Reshaping a minibinder against a nucleotidyltransferase

The target is a nucleotidyltransferase, or possibly one domain of it: MSLELGSLEKAIEALGRSLRVIEAESDSANSDLIETLRAGVVQNFEVAYEQSWKMMKRWLEANVGSVEVDGVTRRQLFRLCHESRLIDDVDAWMGFHKSRNETSHTYDAETADDVFNMAKVFLPAATDVLSRIAARND

The starting design is an 87-residue minibinder: MSEKERRRRDKLIRILELAEKADGGKGQAKNFFDVVARVAKDNPSEELIELVRKAERKTKSEYLKEAYKILLELIEELLREKREEEQ

This is the structural model for those sequences.
Amino acid sequence: MSLELGSLEKAIEALGRSLRVIEAESDSANSDLIETLRAGVVQNFEVAYEQSWKMMKRWLEANVGSVEVDGVTRRQLFRLCHESRLIDDVDAWMGFHKSRNETSHTYDAETADDVFNMAKVFLPAATDVLSRIAARND
Amino acid sequence: MSEKERRRRDKLIRILELAEKADGGKGQAKNFFDVVARVAKDNPSEELIELVRKAERKTKSEYLKEAYKILLELIEELLREKREEEQ
């Protein structure tokens, strides 16, 4: 059974493009532009994270079984993903989960910087998951 | 556990203690450092080093600056080992 990967592919591409754009503007004195670009990166991280775990869930439903996946916590979902070799580290993905949850509740500059920097760490991790699913998408 | 593994664990403990002090126990900084350390253990890279170096230069927190410096030492060591294994 083959999964439609286009939404995840596009979400990862959007995150990557937004990171490249803000890097190209790193010397800009226009703080409103930089803040707008940072908000875009955070938004793209949110979307890419959501698309990633939802695609992993769909993969597990198709390849492990809907009963095993129904109603599981996010940690249980990532444990199943690890058992299926879709990811290497459950706690790293739980860390991405925590960062996603904090995007709407960030009140200080250091916390906002941590979430923004997490998006940079997330990009290659999400790309790796997409690659693993695509390789096994029969 | 080897002496090298023990020293790396102690570095990680110190990093997470500094991160916790930096945000008053809120856990967001600790989360970032924990994730980056895990990613570095599996796949250290020049890109990860540059990411952390930029964050270190930008922060105004003395606690975070120290944590980033220790993390950079850890990632650089892991990357050297990976390259030596590939020779």

The site is mostly helical. Target residues Ala92, Gly95, Phe96, Met118 and Val121 form a nonpolar patch, flanked by Asp88, Asp89 and Asp91 at one end and Glu102, Asp108 and Asp114 at the other. The binder meets it with its second and third helices and a loop. Structures and outcomes alike are computed, not measured: each effect comes from comparing predicted interfaces. Every step swaps binder residues in the working design, the best one so far.

Step 1 is A29I/R38K, both in the second helix. Ala29 makes a backbone hydrogen bond to target Asp114, while Arg38 forms salt bridges with target Asp89 and Asp91. Scored against the target, the variant shows a large predicted loss in affinity and is dropped. It cannot be placed reliably, so no contacts tell us which swap is responsible.

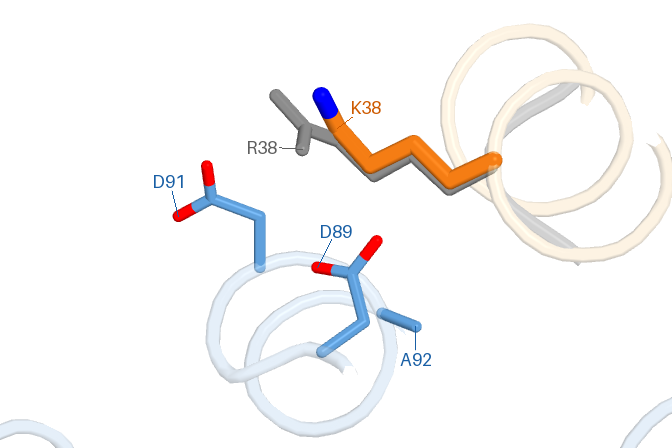
R38K beside target Asp89, Asp91 and Ala92, with the old side chain gray, the new one orange and target residues blue. In every panel, a dashed line is a polar contact in that particular model; some don't hold up in repeat predictions, and the text doesn't count them.

Step 2 is Q28T, in the same helix, where Gln28 hydrogen-bonds to target Glu102. The variant is predicted to perform better than the working design and replaces it. Thr28 still touches Glu102, but now also rests against target Asp114 and hydrogen-bonds there instead. Its short, branched side chain probably holds the hydroxyl well for that carboxylate.

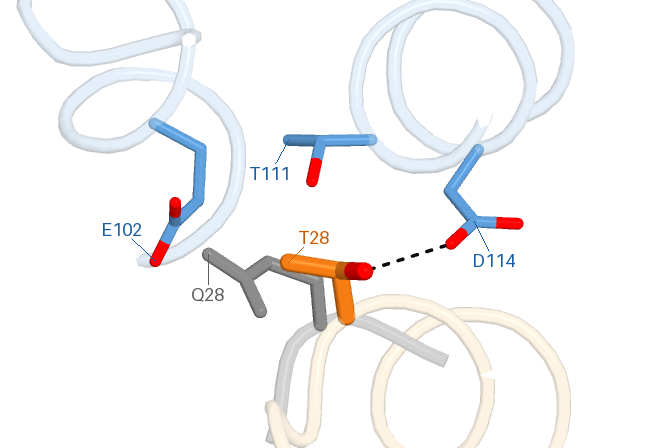
Q28T with target Glu102, Thr111 and Asp114.

Step 3 is D10E/D42A. Asp10, in the first helix, has no steady target contact; Asp42, in the second, lies against target Asp88 and near Asp89. With these swaps, predicted affinity rises, and both are carried forward. Neither new residue makes a lasting contact, and binder Asp23 no longer sits close to target Asp114. Relief of charge repulsion is the likely reason, though neither swap is tested alone.

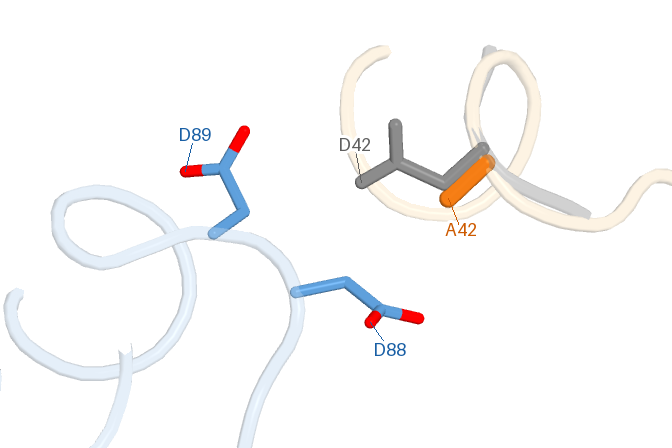
D42A with target Asp88 and Asp89.

Step 4 is V39W/L51V. Val39, in the second helix, grazes target Val121; Leu51, in the third, rests on target Lys120 and Val121. The modeled complex suggests that binding hardly changes, so the working design stays. Trp39 reaches target Val121, Pro124 and Ala125, and binder Lys58 pairs with target Asp113, but Val51 keeps only Lys120. Gains and losses may cancel.

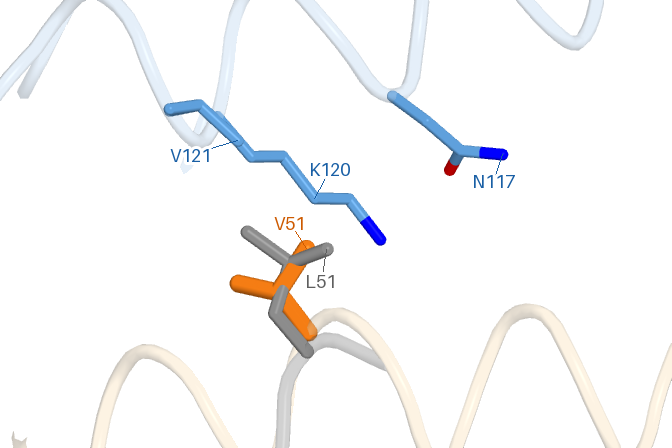
L51V with target Asn117, Lys120 and Val121.

Step 5 is R38K/L51I. Arg38 bridges target Asp89 and Asp91 and touches Ala92, while Leu51 meets target Lys120 and Val121. The model says the interface is about as strong as before, and the pair is not adopted. Lys38 loses the salt bridges and Ala92. Ile51 keeps leucine's partners, while binder Glu47 and Leu48 pick up target Pro124 and Val121, respectively. Added packing along the third helix may offset the lost bridges.

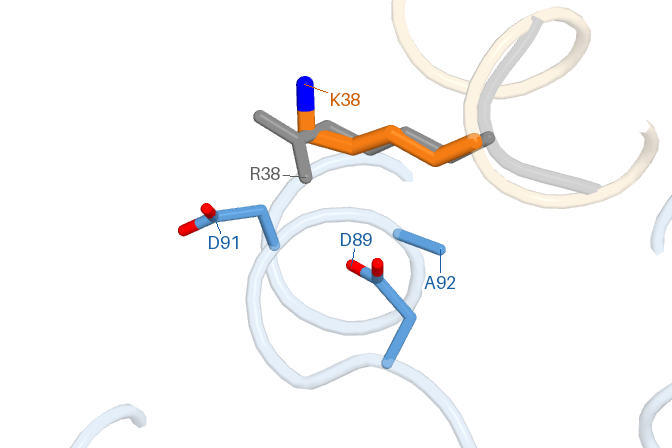
R38K with target Asp89, Asp91 and Ala92.

Step 6 is R38L/V39L, replacing the arginine paired with target Asp89 and Asp91 and the valine that skims target Val121. The variant shows a large loss in computed affinity and is discarded. Both leucines touch target Ala92, but the binder shifts, and its Lys26, Asn31 and Leu51 lose contacts. Leucine cannot form salt bridges, so the shift may reflect a missing anchor.

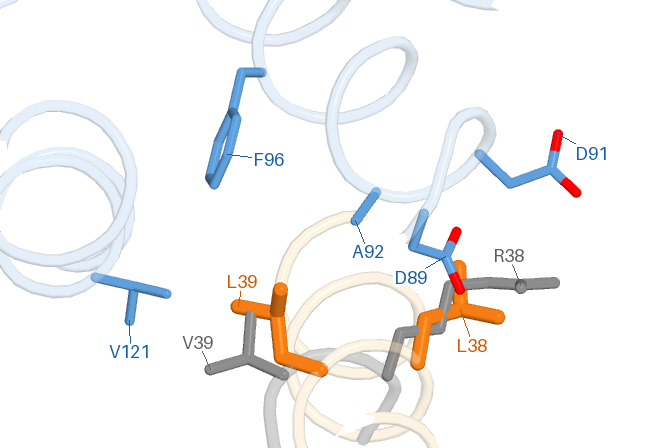
R38L/V39L with target Asp89, Asp91, Ala92, Phe96 and Val121.

Step 7 is V35M/A55H. Val35, in the second helix, nestles among target Ala92, Gly95, Phe96 and Met118; Ala55, in the third, just reaches target Asn117. The variant is predicted to perform far worse than the working design, which stays. No trustworthy placement emerges. Methionine may be too long for valine's niche, but the histidine could also be responsible.

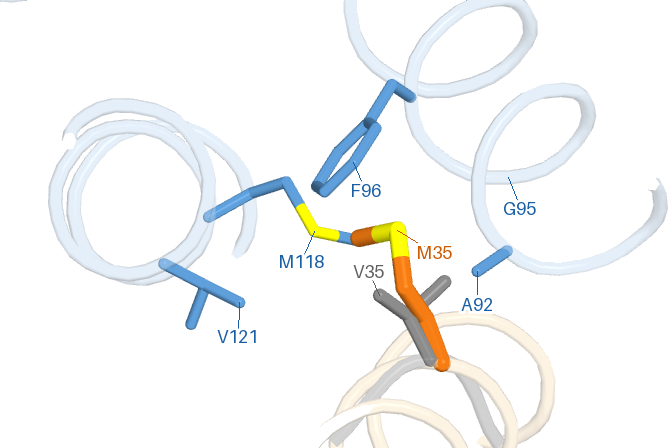
V35M, overlaid on the earlier pose, with target Ala92, Gly95, Phe96 and Met118.

Step 8 is T28A/F32T, in the second helix. Thr28 touches target Glu102 and hydrogen-bonds to Asp114, and Phe32 lies against target Asn117 and Met118. With these swaps, predicted affinity falls sharply, and neither is kept. Ala28 loses the hydrogen bond, and Thr32 only brushes the target. Other contacts come and go, but losing both the hydroxyl and the ring's broad surface probably dominates.

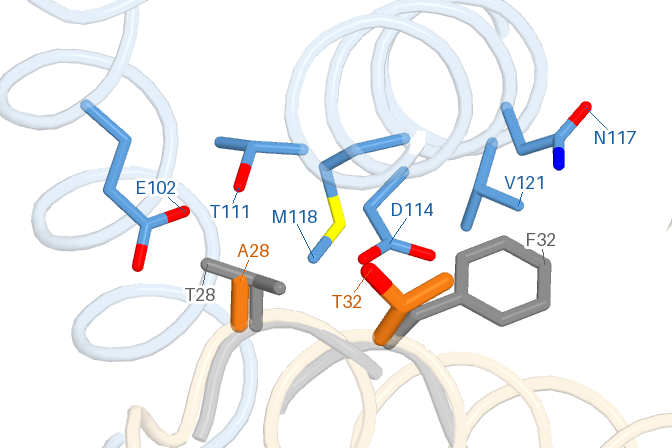
T28A/F32T with target Glu102, Asp114, Asn117 and Met118.

Step 9 is R38K alone, at the salt bridges to target Asp89 and Asp91. The modeled complex suggests looser binding, so arginine stays. Lys38 touches both aspartates but bridges neither, and binder Asp23 again approaches the like-charged target Asp114. Arginine's wide guanidinium group seems to span the two acids as lysine's amine cannot. The comparison also suggests that L51I compensates in step 5.

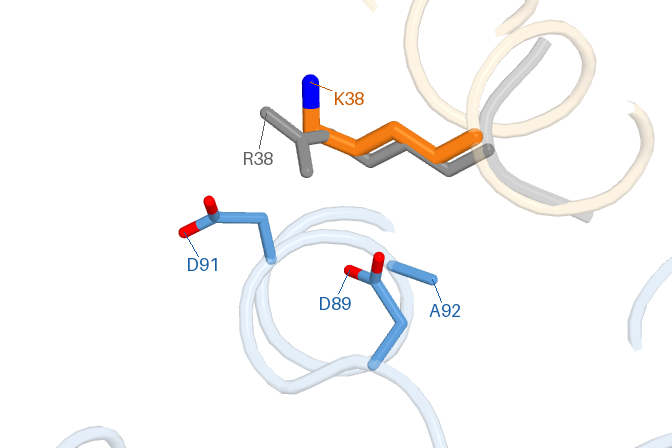
R38K facing target Asp89, Asp91 and Ala92.

Step 10 is A29G, at the residue whose backbone hydrogen-bonds to target Asp114. The model says this weakens the interface, and alanine is retained. The backbone bond survives, and binder Asn31 gains a hydrogen bond to target Ser99. However, binder Lys26 loses its salt bridge to target Glu110, and binder Thr28 its packing against Asp114. Glycine favors helices less than alanine does and may loosen this stretch.

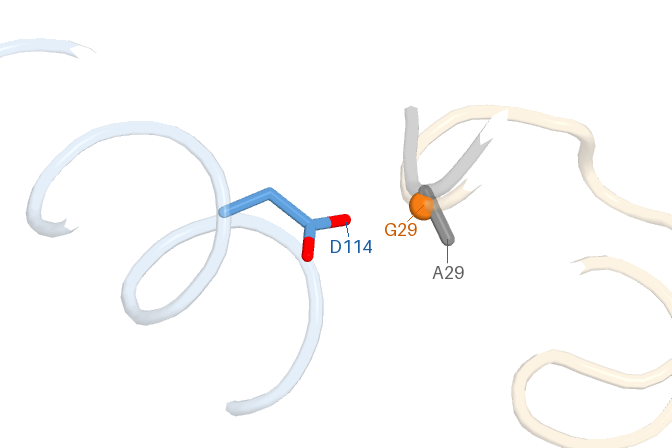
A29G with target Asp114.

Step 11 is D34L/K54R. Asp34, in the second helix, has no steady partner on the target; Lys54, in the third, forms a salt bridge with target Glu23. The variant shows a predicted loss in affinity and is set aside. Arg54 keeps the bridge, Leu34 finds no lasting contact, and binder Arg38 slips off target Ala92. These small differences do not clearly explain the result.

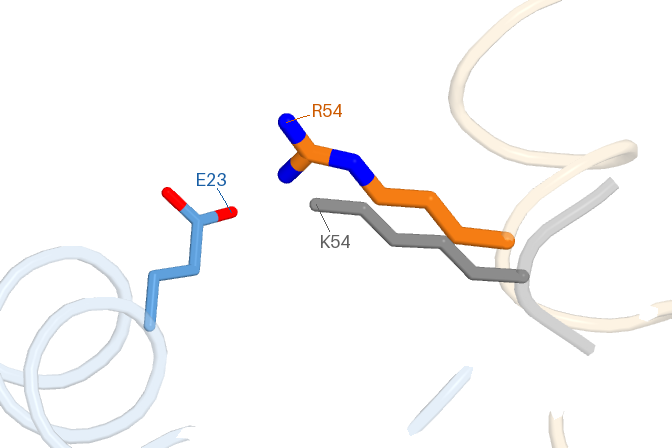
K54R with target Glu23.

Step 12 is A42H/L51I. Ala42 makes no steady contact, and Leu51 leans on target Lys120 and Val121. The variant is predicted to perform better and becomes the working design. His42 lies against target Asp88 and Asp89 and hydrogen-bonds to the latter, plausibly suiting these acids because it is polar without being negative. Ile51 keeps leucine's contacts, and binder Leu48 again meets Val121, as in step 5. Both swaps may contribute.

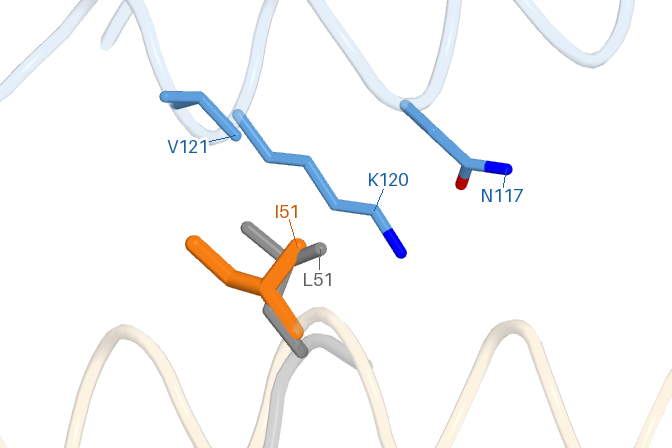
L51I with target Asn117, Lys120 and Val121.

Step 13 is N31D/K54R. Asn31, in the second helix, hydrogen-bonds to the backbone of target Gly95 and touches target Lys98; Lys54 pairs with target Glu23. With these swaps, predicted affinity falls steeply, and both are dropped. The binder has no dependable placement. Since Arg54 keeps its bridge in step 11, suspicion leans toward Asp31, which lacks asparagine's hydrogen-bond donor and brings negative charge to an acidic site.

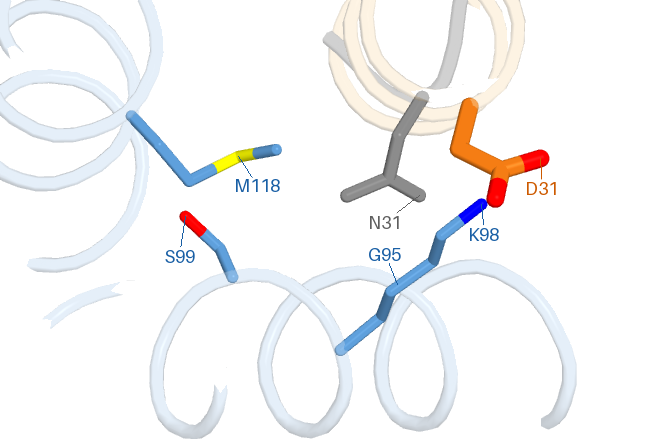
N31D, overlaid on the earlier pose, with target Gly95, Lys98, Ser99 and Met118.

Step 14 is N31F/F32V. Asn31 sits against target Gly95 and Lys98, and Phe32 covers target Asn117, Met118 and Val121. The modeled complex suggests much looser binding, and the working design stands. The binder lands elsewhere, with Phe31 on target Arg17, Ser18, Val21 and Leu37, and Val32 on target Leu33, Thr36 and Leu37. Adding bulk at 31 while removing it at 32 probably spoils the original fit.

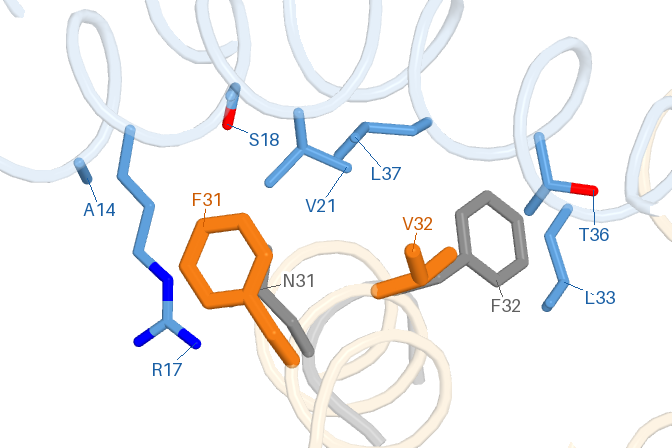
N31F/F32V, with the old binder overlaid on the new pose, near target Arg17, Val21, Leu33 and Leu37.

Step 15 is N31L/V35L. Asn31 hydrogen-bonds to target Gly95, and Val35 fits against that glycine and target Ala92, Phe96 and Met118. The model says the pair greatly weakens the interface, so it is not kept. The placement is too uncertain to read contacts. Leucine's side chain cannot hydrogen-bond at 31 and may crowd the patch at 35.

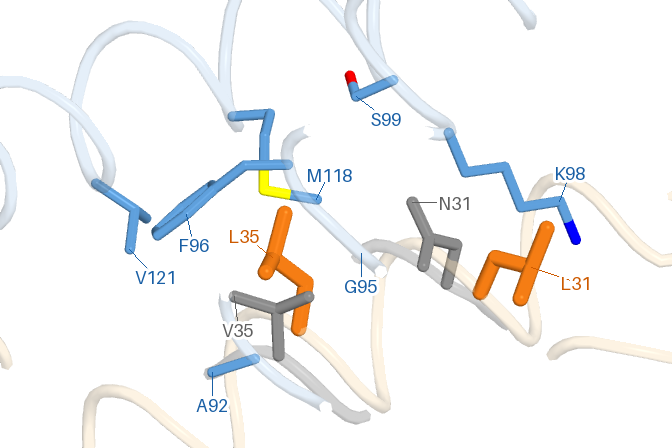
N31L/V35L, overlaid on the earlier pose, with target Gly95, Phe96, Lys98 and Met118.

Step 16 is T28N/R38H. Thr28 hydrogen-bonds to target Asp114, and Arg38 bridges target Asp89 and Asp91. The variant shows a loss in computed affinity and is left behind. Asn28 moves its hydrogen bond to target Thr111, and His38 hydrogen-bonds to Asp89 without either salt bridge. Binder Lys41 gains a bridge to Asp89, but this may not make up for a shorter, mostly neutral residue at 38.

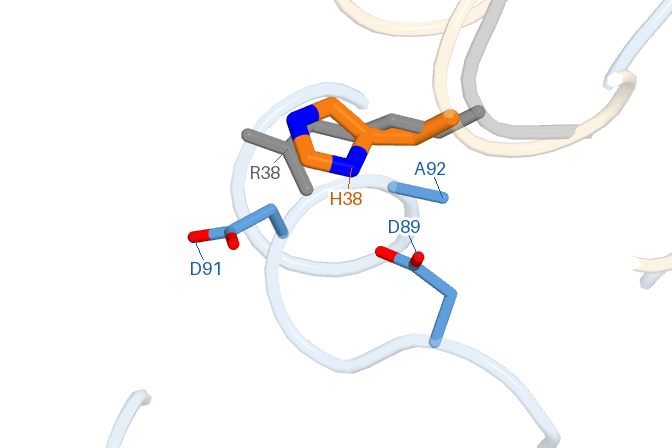
R38H with target Asp89, Asp91 and Ala92.

The best design overall comes from step 12. It carries D10E/Q28T/D42H/L51I and is predicted to bind far better than the start, with a confidently modeled interface: MSEKERRRREKLIRILELAEKADGGKGTAKNFFDVVARVAKHNPSEELIEIVRKAERKTKSEYLKEAYKILLELIEELLREKREEEQ

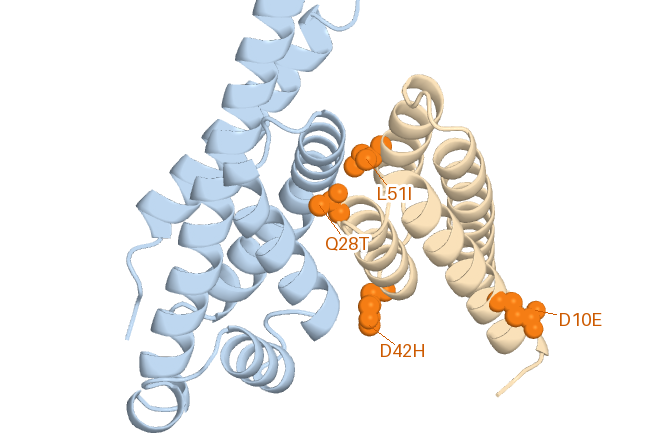
The final complex, with the target pale blue, the binder pale orange and side chains that differ from the start as orange spheres.

The predictions favor a binder whose second helix carries the interface. At its center they favor asparagine at 31, bonding to the backbone of target Gly95, a broad aromatic ring at 32, and compact valine at 35 on the nonpolar patch. These positions change only in paired swaps, so their individual needs remain inferences.

At the acidic ends, the predictions favor threonine at 28 and alanine at 29 against target Asp114, arginine at 38 across target Asp89 and Asp91, and a nonacidic residue such as histidine at 42. The third helix adds nonpolar packing, with binder Leu48 and Ile51 on target Val121. Binder Lys26 pairs with target Asp108 and Glu110, and binder Lys54 with target Glu23.

The predictions argue against negative charge near the target's aspartates, glycine at 29, a small side chain at 32, a larger one at 35, and giving up binder Asn31 or Arg38, even for a close chemical relative.